# Tuning a nanobody against a DUF5659 domain-containing protein

The surface that our binder covered was a stretch of beta strands and the loops beside them, with aromatic and aliphatic side chains set among acidic ones. It belonged to a DUF5659 domain-containing protein from Bacteroidota, and the sequence used may be just one domain of that protein.

The target: MKKFELVIGSPTDYEELVVYIRLDDINICLIQKEEGINRIKIEFFNEKEITLYLEEFLDVLSKAKNELLK

The starting binder, a nanobody of 126 residues: QVQLQESGGGLVQAGGSLTLSCAVSGLVQSLLALGWFRQAPGKEREFVAAILLLRGRTYYTDSVKGRFTISRDNAKNTVFLQMNSLKPEDTAVYYCAALRNFDPRGETKSEYYNYWGQGTQVTVSS

Computed backbone of the complex, before any changes:
Amino acid sequence: MKKFELVIGSPTDYEELVVYIRLDDINICLIQKEEGINRIKIEFFNEKEITLYLEEFLDVLSKAKNELLK
Amino acid sequence: QVQLQESGGGLVQAGGSLTLSCAVSGLVQSLLALGWFRQAPGKEREFVAAILLLRGRTYYTDSVKGRFTISRDNAKNTVFLQMNSLKPEDTAVYYCAALRNFDPRGETKSEYYNYWGQGTQVTVSS
């Protein structure tokens, strides 16, 4: 079973902390709140075509959002 | 694991140009930034330039701004450092490095880079 990992980061091109989502050590996307908590955005790395199980990704996004808003 | 291999170093006269290349292999998609550092004899390793891989934002130390350009080949796992208007004080071993995490915020700090190449010598004669 593939393993998602959430990583809190602070790249200098963002004003606030971001949450990276990795799958098996590969960067999938990050979520960020640069435009406020009502306009949370996902940014994909777009280096390879990826296929994800829908329910697993929905679950990890929910966890990532909870981490982002702490 | 990630491996880094620098090339393109050499001897050049002041005012000249040189392009460094860094081939990146292994689990490249785990990386968040690529950077160049340099170390002159008897000095500490210093930050030169970095590129953040998601948005492509670049950063430079003040002494190289306007003279050096970091870039990446999107189709290949190669990062470049174009060095123009070289000065004798640019003489150093140049290292390519790769960063996996931004905790703490440190794309300009050598202690946060996870993988390093062996280095390539750049010598600028006066």
């Amino acid at each position: 079973m593939k393993k998602f990992e959430l990583v809190i980061g602070s790249p200098t091109d963002y004003e606030e902390l971001v949450v990276y989502i990795r799958l098996d050590d590969i960067n999938i996307c990050l979520i960020q709140k640069e435009e406020g908590i009502n306009r949370i955005k996902i940014e994909f790395f777009n280096e390879k075509e990826i296929t994800l199980y829908l329910e697993e990704f929905l679950d990890v996004l929910s966890k990532a959002k909870n981490e982002l808003l702490k | 694991q990630v491996q880094l291999q620098e090339s393109g170093g050499g001897l050049v006269q002041a005012g000249g140009s040189l392009t460094l290349s860094c081939a990146v292999s292994g689990l490249v998609q785990s990386l968040l930034a690529l950077g160049w550092f340099r170390q002159a004899p008897g000095k500490e390793r210093e930050f030169v330039a970095a590129i953040l891989l998601l948005r492509g934002r670049t950063y430079y130390t003040d002494s190289v701004k306007g003279r050096f350009t970091i870039s990446r080949d999107n189709a290949k796992n190669t990062v470049f450092l174009q060095m123009n208007s070289l000065k004798p004080e640019d003489t150093a071993v140049y290292y390519c490095a790769a960063l996996r995490n931004f905790d703490p915020r440190g794309e300009t700090k050598s202690e946060y880079y996870n993988y390093w190449g062996q280095g390539t010598q750049v010598t600028v004669s006066s």

Nothing here was measured at the bench: structures and binding effects alike were computed. Numbering ran sequentially along each chain, without an antibody numbering scheme.

All three of the nanobody's binding loops took part at the start. CDR1 lay along the target's Asp25 to Asn27 and reached Tyr20 and Phe45. CDR2 met the target's Thr12 to Tyr14, along with Leu30, Glu43 and Phe45, while CDR3 covered Gly9 to Thr12 and reached Tyr20, Arg22 and Asp25. At each step, a script made one mutation in the current lead, meaning the best binder so far, which at first was the starting design.

## Step 1: p.Leu54Gly

We began in CDR2 with p.Leu54Gly, whose predicted affinity came out far behind that of the current lead. The leucine had rested against the target's Leu30 and Phe45, and the variant could not be placed with confidence. Glycine has no side chain to cover those hydrophobic residues and also loosens the backbone, and either effect may have mattered. Leucine stayed.

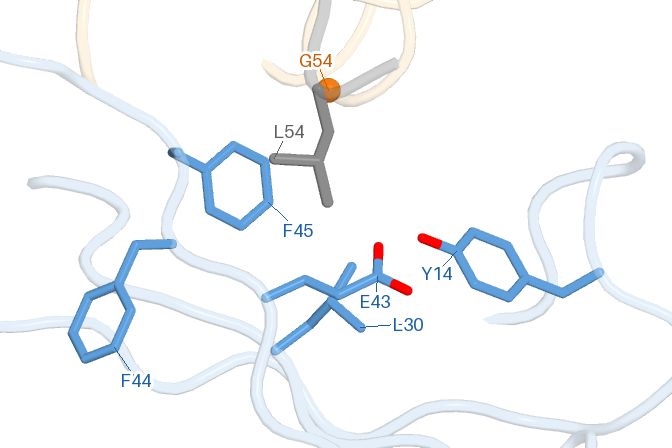
The p.Leu54Gly site with the target's Leu30, Glu43 and Phe45, showing the old side chain in gray, the new residue in orange and target residues in blue. These views use one predicted model apiece and draw its polar contacts as dashes; only those that persist from model to model count as bonds in the text.

## Step 2: p.Leu32Phe

With p.Leu32Phe, in CDR1, the complex was predicted to bind far less tightly than the current lead. The binder's leucine had nestled against the target's Tyr20 and Phe45. Another aromatic ring might seem a natural partner for them, but no reliable arrangement emerged, perhaps because the ring did not fit the space. The mutation was dropped.

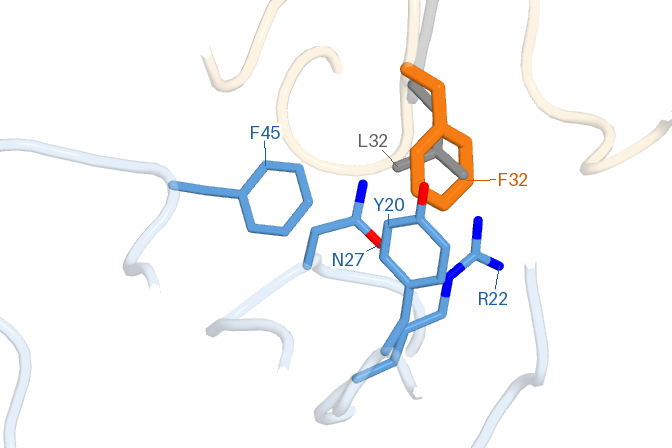
The p.Leu32Phe mutation beside the target's Tyr20, Arg22, Asn27 and Phe45.

## Step 3: p.Leu31Ile

What p.Leu31Ile did, one position earlier in CDR1, was boost predicted binding. Both residues used their backbone to hydrogen-bond with the target's Asn27, and elsewhere the binder's Phe102 lost touch with the target's Tyr20. Those contacts did not explain the gain, though isoleucine, which branches close to the backbone, may have steadied the loop. This variant became the current lead.

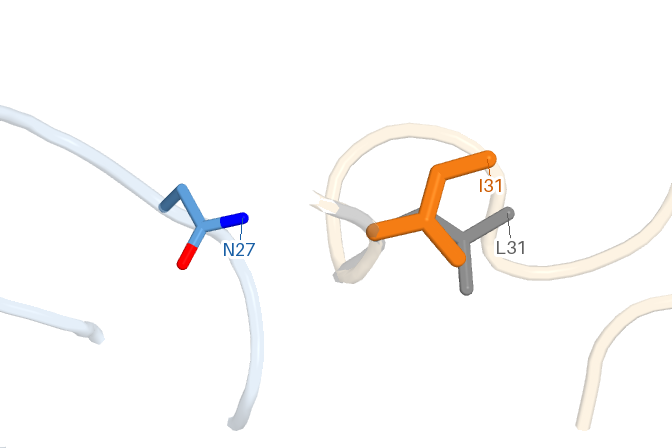
The p.Leu31Ile mutation next to the target's Asn27.

## Step 4: p.Leu32Val

With p.Leu32Val in CDR1, binding was expected to decrease relative to the current lead. Where leucine had sat firmly on the target's Tyr20 and Phe45, the shorter valine only grazed them, along with Arg22 and Asn27. Hydrogen bonds also disappeared between the binder's Ser30 backbone and the target's Asn27, and between the binder's Phe102 backbone and the target's Ser10. Valine seemed a poorer fit, and leucine remained.

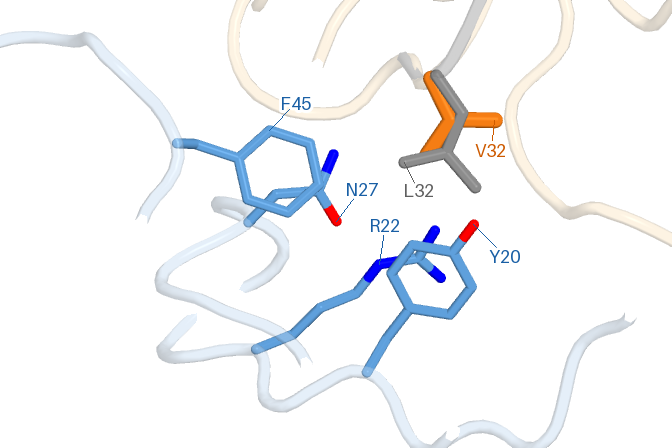
The p.Leu32Val mutation among the target's Tyr20, Arg22, Asn27 and Phe45.

## Step 5: p.Ser30Asp

Still in CDR1, the computed affinity of p.Ser30Asp fell far behind the current lead's. The serine had lain against the target's Asp25 while its backbone bonded to Asn27. The variant's position on the target was uncertain, but a new negative charge near the target's Asp24 and Asp25 would plausibly be repelled. Serine was kept.

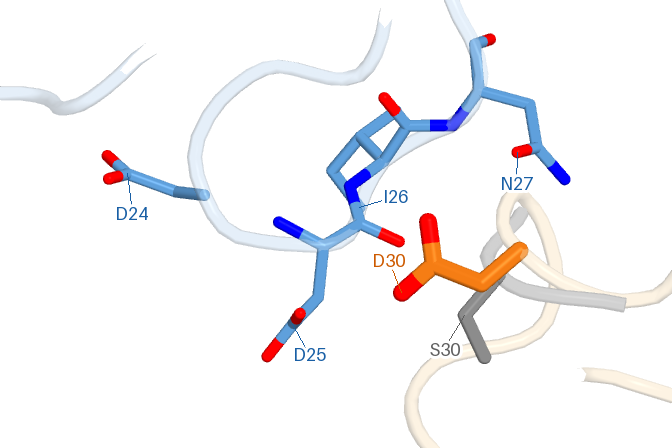
The p.Ser30Asp variant laid onto the earlier design's pose, with the target's Asp24, Asp25, Ile26 and Asn27.

## Step 6: p.Arg55Met

The complex carrying p.Arg55Met, in CDR2, was modelled as binding much more weakly than the current lead. Look at what that arginine had been doing: it hydrogen-bonded to the target's Asp13 backbone and to Tyr14, leaned on the same tyrosine, and formed a salt bridge with Glu43. Methionine is long and flexible too, but has neither the charge nor the hydrogen-bond donors. It gave no trustworthy pose and was discarded.

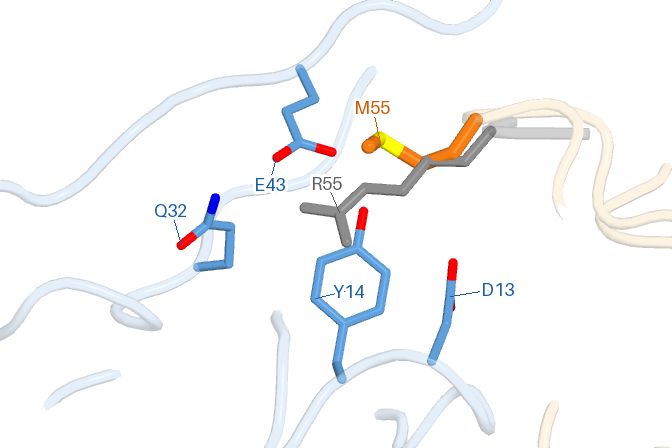
The p.Arg55Met mutation near the target's Asp13, Tyr14, Gln32 and Glu43.

## Step 7: p.Phe102Tyr

Over in CDR3, the effect of p.Phe102Tyr was to reduce predicted binding. Phenylalanine had covered the target's Ser10 and Pro11, with its backbone hydrogen-bonded to Ser10. Tyrosine lay against Gly9, Pro11 and Tyr20 instead, without those bonds. The binder's Glu107 gained a bond to the target's Thr12 backbone, but its Arg105 came off Ser10. The added hydroxyl may have shifted the loop unfavorably, and the current lead stood.

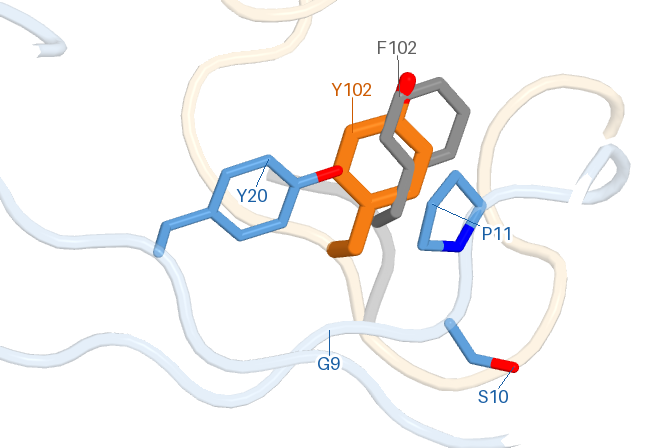
The p.Phe102Tyr mutation with the target's Gly9, Ser10, Pro11 and Tyr20.

## Step 8: p.Leu52Asn

Once p.Leu52Asn was introduced into CDR2, binding was expected to drop far below that of the current lead. The leucine had only brushed the target's Thr12 and Asp13, yet the variant could not be positioned with any certainty. Such light contact did not account for the loss. Leucine may have supported the binder's own loop in a way that polar asparagine could not, and it was retained.

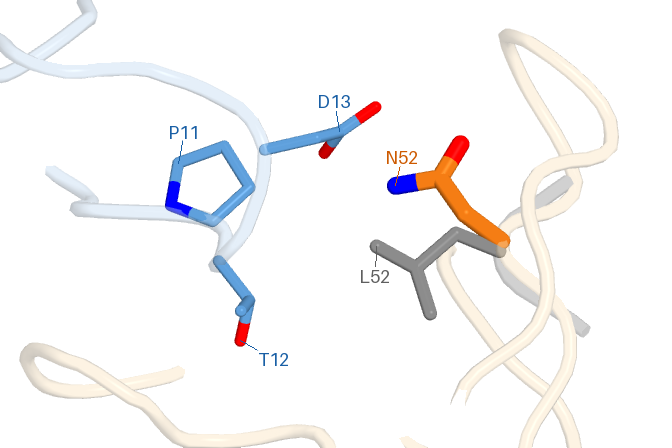
The p.Leu52Asn mutation beside the target's Pro11, Thr12 and Asp13.

## Step 9: p.Asp103Glu

The predicted affinity of p.Asp103Glu, in CDR3, came out ahead of the current lead's. Aspartate had skimmed the target's Ile8 and Ser10, while glutamate, with the same charge and a longer reach, skimmed only Ser10. The binder's Pro104 settled onto that serine, but its Phe102 gave up a hydrogen bond to it, and its Arg105 left the target's Ser10 and Thr12. These mixed changes offered no clear reason for the improvement. The variant, which also carried Ile31, became the current lead.

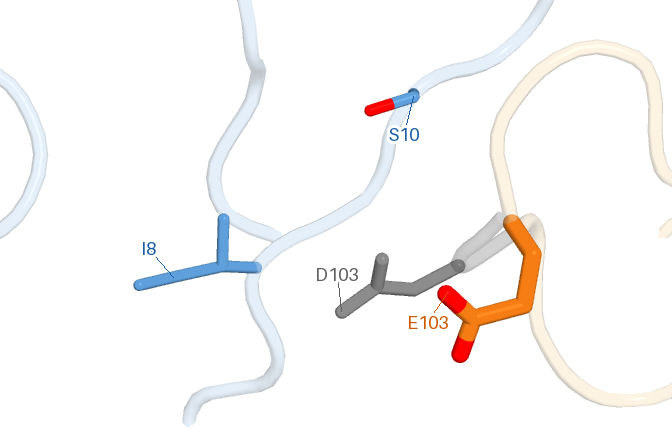
The p.Asp103Glu mutation near the target's Ile8 and Ser10.

## Step 10: p.Pro104Asp

Next door in CDR3, p.Pro104Asp gave a complex predicted to bind about as tightly as the current lead. Proline had rested on the target's Ser10, whereas aspartate hydrogen-bonded to it through its backbone, which has the amide hydrogen that proline lacks. The binder's Phe102 and Arg105 also gained bonds to that serine, while its Arg57 left the target's Asp13. Losing proline's rigidity may have offset the new bonds. Proline stayed.

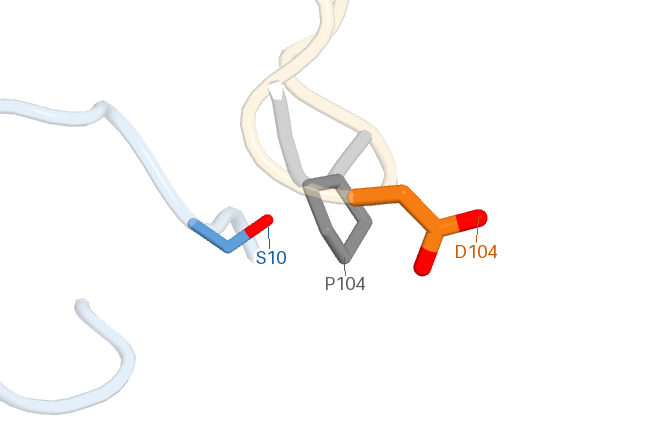
The p.Pro104Asp mutation against the target's Ser10.

## Step 11: p.Leu32Phe

Made in a binder now carrying Ile31 and Glu103, the CDR1 mutation p.Leu32Phe sharply reduced predicted binding. Here leucine had been touching the target's Asn27 as well as Tyr20 and Phe45. Phenylalanine again left the pose unresolved, suggesting that the difficulty lay with the ring itself in either background. It was not kept.

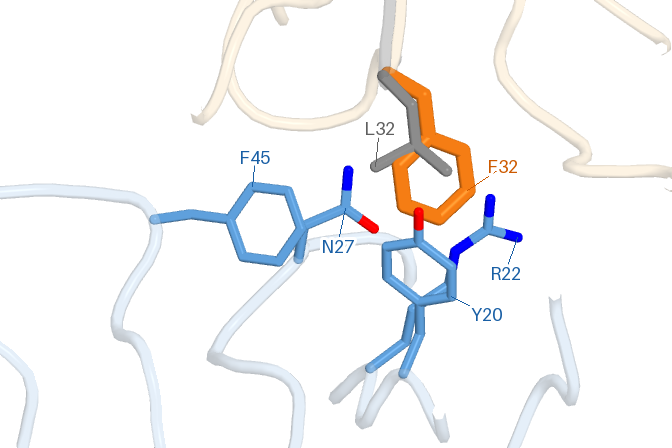
The p.Leu32Phe mutation with the target's Tyr20, Arg22, Asn27 and Phe45.

## Step 12: p.Leu32Asp

With p.Leu32Asp at the same CDR1 position, binding was expected to fall steeply relative to the current lead. No dependable structure emerged to replace leucine's contacts with the target's Tyr20, Asn27 and Phe45. Burying a carboxylate against aromatic rings costs it its surrounding water, and the target's nearby Arg22 apparently did not compensate. Leucine remained.

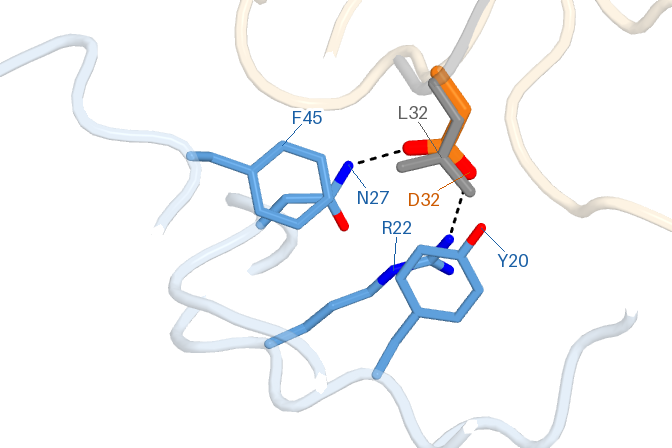
The p.Leu32Asp mutation facing the target's Tyr20, Arg22, Asn27 and Phe45.

## Step 13: p.Leu54Glu

Back in CDR2, the modelled affinity of p.Leu54Glu trailed the current lead's by a wide margin. Glutamate kept leucine's contact with the target's Phe45 and hydrogen-bonded to Tyr14, but it lost Leu30 and brought its charge close to Glu43. The binder's Arg55 also lost its bond to the target's Asp13 backbone, and framework Arg72 lost its salt bridge to the target's Glu47. Together with the glycine result, this suggested a need for hydrophobic bulk here, and leucine stayed.

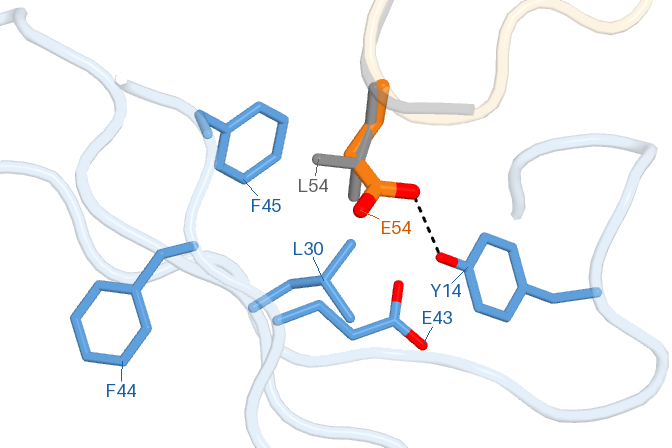
The p.Leu54Glu mutation among the target's Tyr14, Leu30, Glu43 and Phe45.

## Step 14: p.Arg55Trp

The complex with p.Arg55Trp, also in CDR2, was predicted to hold together far less tightly than the current lead. Tryptophan could in principle stack on the target's Tyr14 and donate a hydrogen bond, but it could not reproduce arginine's salt bridge to Glu43. Its binding geometry remained uncertain, and the mutation was set aside.

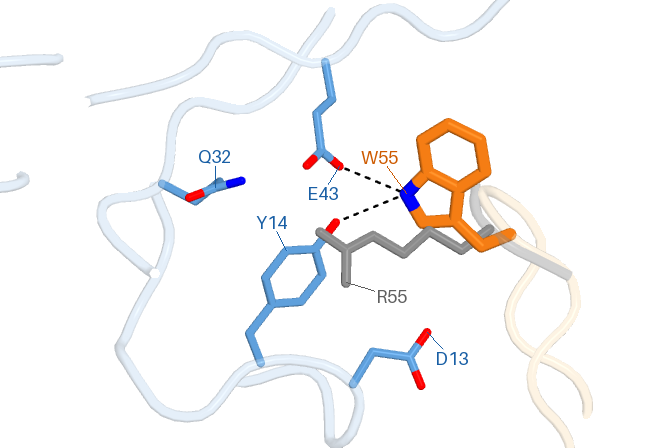
The p.Arg55Trp mutation beside the target's Asp13, Tyr14, Gln32 and Glu43.

## Step 15: p.Arg55Phe

What p.Arg55Phe did at that CDR2 position was cut predicted binding severely. Phenylalanine could offer none of arginine's polar links to the target's Asp13, Tyr14 and Glu43, and no convincing pose was found. With flexible and aromatic replacements alike faring badly, the likely requirement was positive charge combined with hydrogen bonding. Arginine was kept.

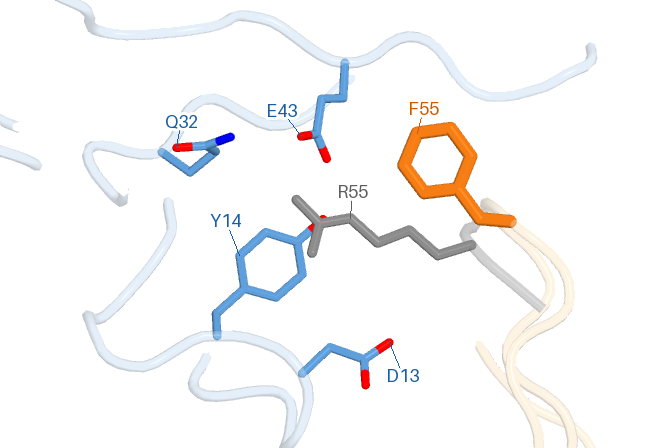
The p.Arg55Phe mutation with the target's Asp13, Tyr14, Gln32 and Glu43.

## Step 16: p.Leu32Ile

Once p.Leu32Ile was placed in CDR1, binding was expected to decrease greatly relative to the current lead. Isoleucine still lay against the target's Tyr20 and Phe45, though no longer against Asn27, and the binder's Phe102 lost its backbone bond to the target's Ser10. Those changes seemed modest for so large a loss. Since even leucine's isomer fared poorly, the site probably depended on exact shape as well as hydrophobicity. The current lead was unchanged.

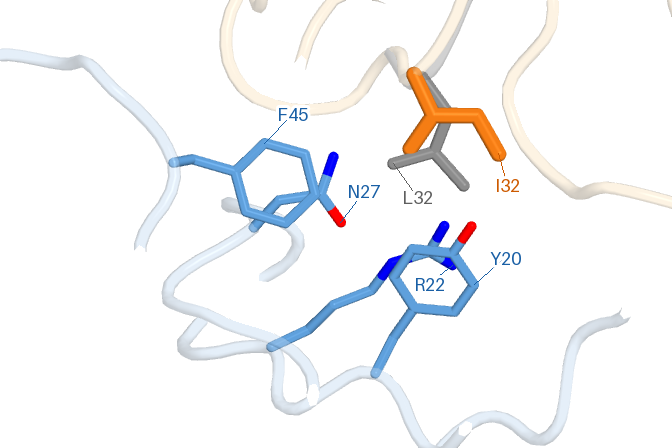
The p.Leu32Ile mutation near the target's Tyr20, Arg22, Asn27 and Phe45.

## Step 17: p.Phe102Ile

In CDR3, the predicted affinity of p.Phe102Ile came out ahead of the current lead's. Like phenylalanine, isoleucine covered the target's Ser10 and Pro11 and bonded backbone to backbone with Ser10. The new contacts were elsewhere: the binder's Tyr59 and Glu107 bonded to the backbones of the target's Asp13 and Thr12, respectively, and framework Lys76 formed a salt bridge with the target's Glu47. Where the larger tyrosine had hurt, a compact side chain may have let the binder seat better. This variant became the current lead.

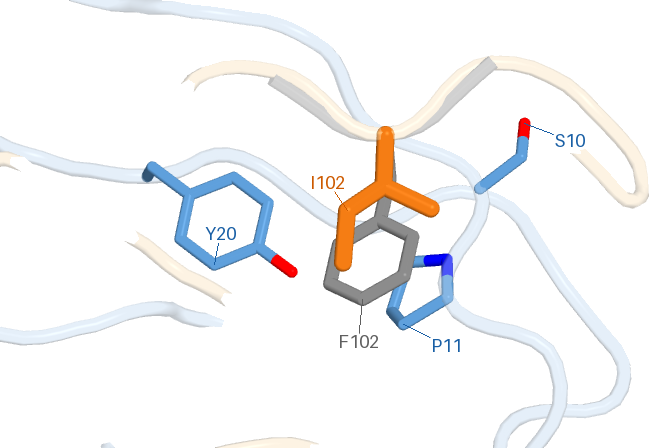
The p.Phe102Ile mutation with the target's Ser10, Pro11 and Tyr20.

## Step 18: p.Arg57Lys

The complex carrying p.Arg57Lys, in CDR2, was computed to bind about as tightly as the current lead. Lysine rested against the target's Asp13 just as arginine had. Either long, positive side chain seemed adequate beside that acidic residue, and with no clear gain, arginine stayed.

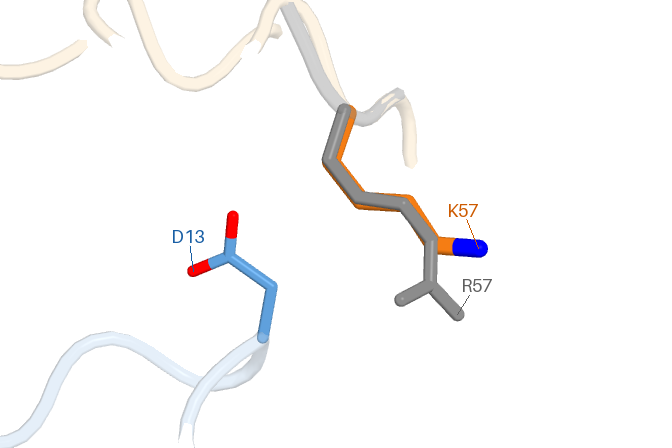
The p.Arg57Lys mutation next to the target's Asp13.

## Step 19: p.Pro104Asp

With Ile102 now in CDR3, p.Pro104Asp left predicted binding about where it was. Proline's contact with the target's Ser10 again gave way to a backbone hydrogen bond, and the binder's Arg105 gained bonds to the target's Ser10 and Pro11. In exchange, the binder's Ile102 stopped resting on Ser10, and its Lys76 lost the salt bridge to the target's Glu47. Gains and losses appeared to cancel, so proline was retained.

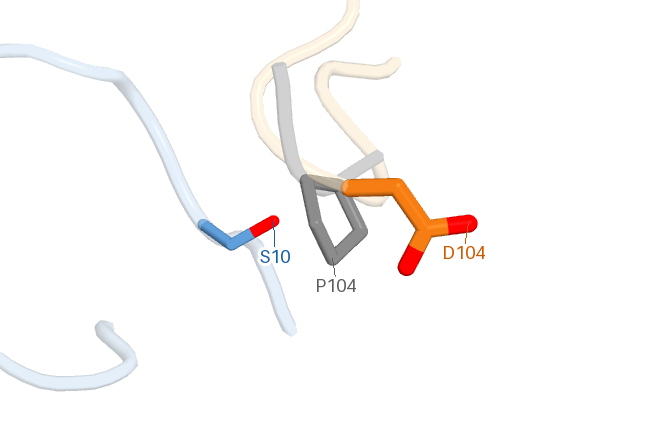
The p.Pro104Asp mutation beside the target's Ser10.

## The resulting design

The best design overall carried p.Leu31Ile, p.Asp103Glu and p.Phe102Ile. It was predicted to bind far better than the starting nanobody, and its interface was modelled with confidence.

Its sequence: QVQLQESGGGLVQAGGSLTLSCAVSGLVQSILALGWFRQAPGKEREFVAAILLLRGRTYYTDSVKGRFTISRDNAKNTVFLQMNSLKPEDTAVYYCAALRNIEPRGETKSEYYNYWGQGTQVTVSS

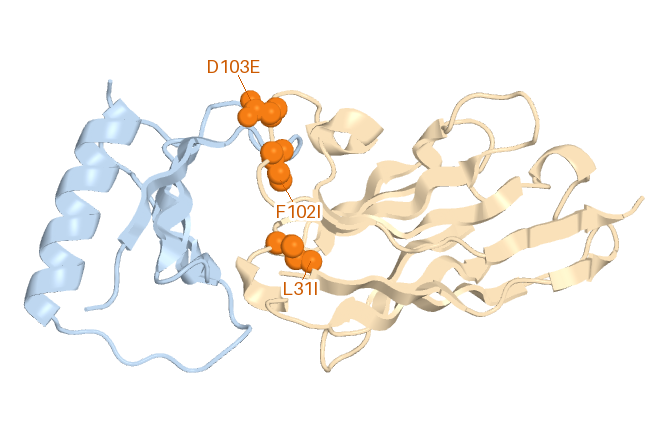
The whole final complex, with the target in pale blue, the binder in pale orange and the side chains that differ from the start as orange spheres.

## What this target wanted from a binder

The predictions favored leucine at binder positions 32 and 54, covering the target's Tyr20, Leu30 and Phe45. They favored arginine at 55, tying together the target's Asp13, Tyr14 and Glu43, and leucine at 52 despite its light contact. Along the target's Asn27, they favored backbone hydrogen bonds from CDR1, with a small, neutral serine at 30 and isoleucine at 31.

In CDR3, the predicted preference was for a compact hydrophobic isoleucine at 102, over the target's Ser10 and Pro11, and for glutamate over aspartate at 103. Position 104 accepted proline or aspartate, and CDR2 position 57 accepted arginine or lysine. Salt bridges from the binder's Arg72 and Lys76 to the target's Glu47, and from its Arg100 to the target's Asp25, also featured, although those positions were never mutated.

The predictions argued against acidic side chains at binder positions 30, 32 and 54, glycine at 54, asparagine at 52, hydrophobic replacements at 55 and tyrosine at 102. At position 32, even leucine's close relatives were disfavored. Overall, they favored preserving the leucine and arginine anchors and making modest changes of shape around them.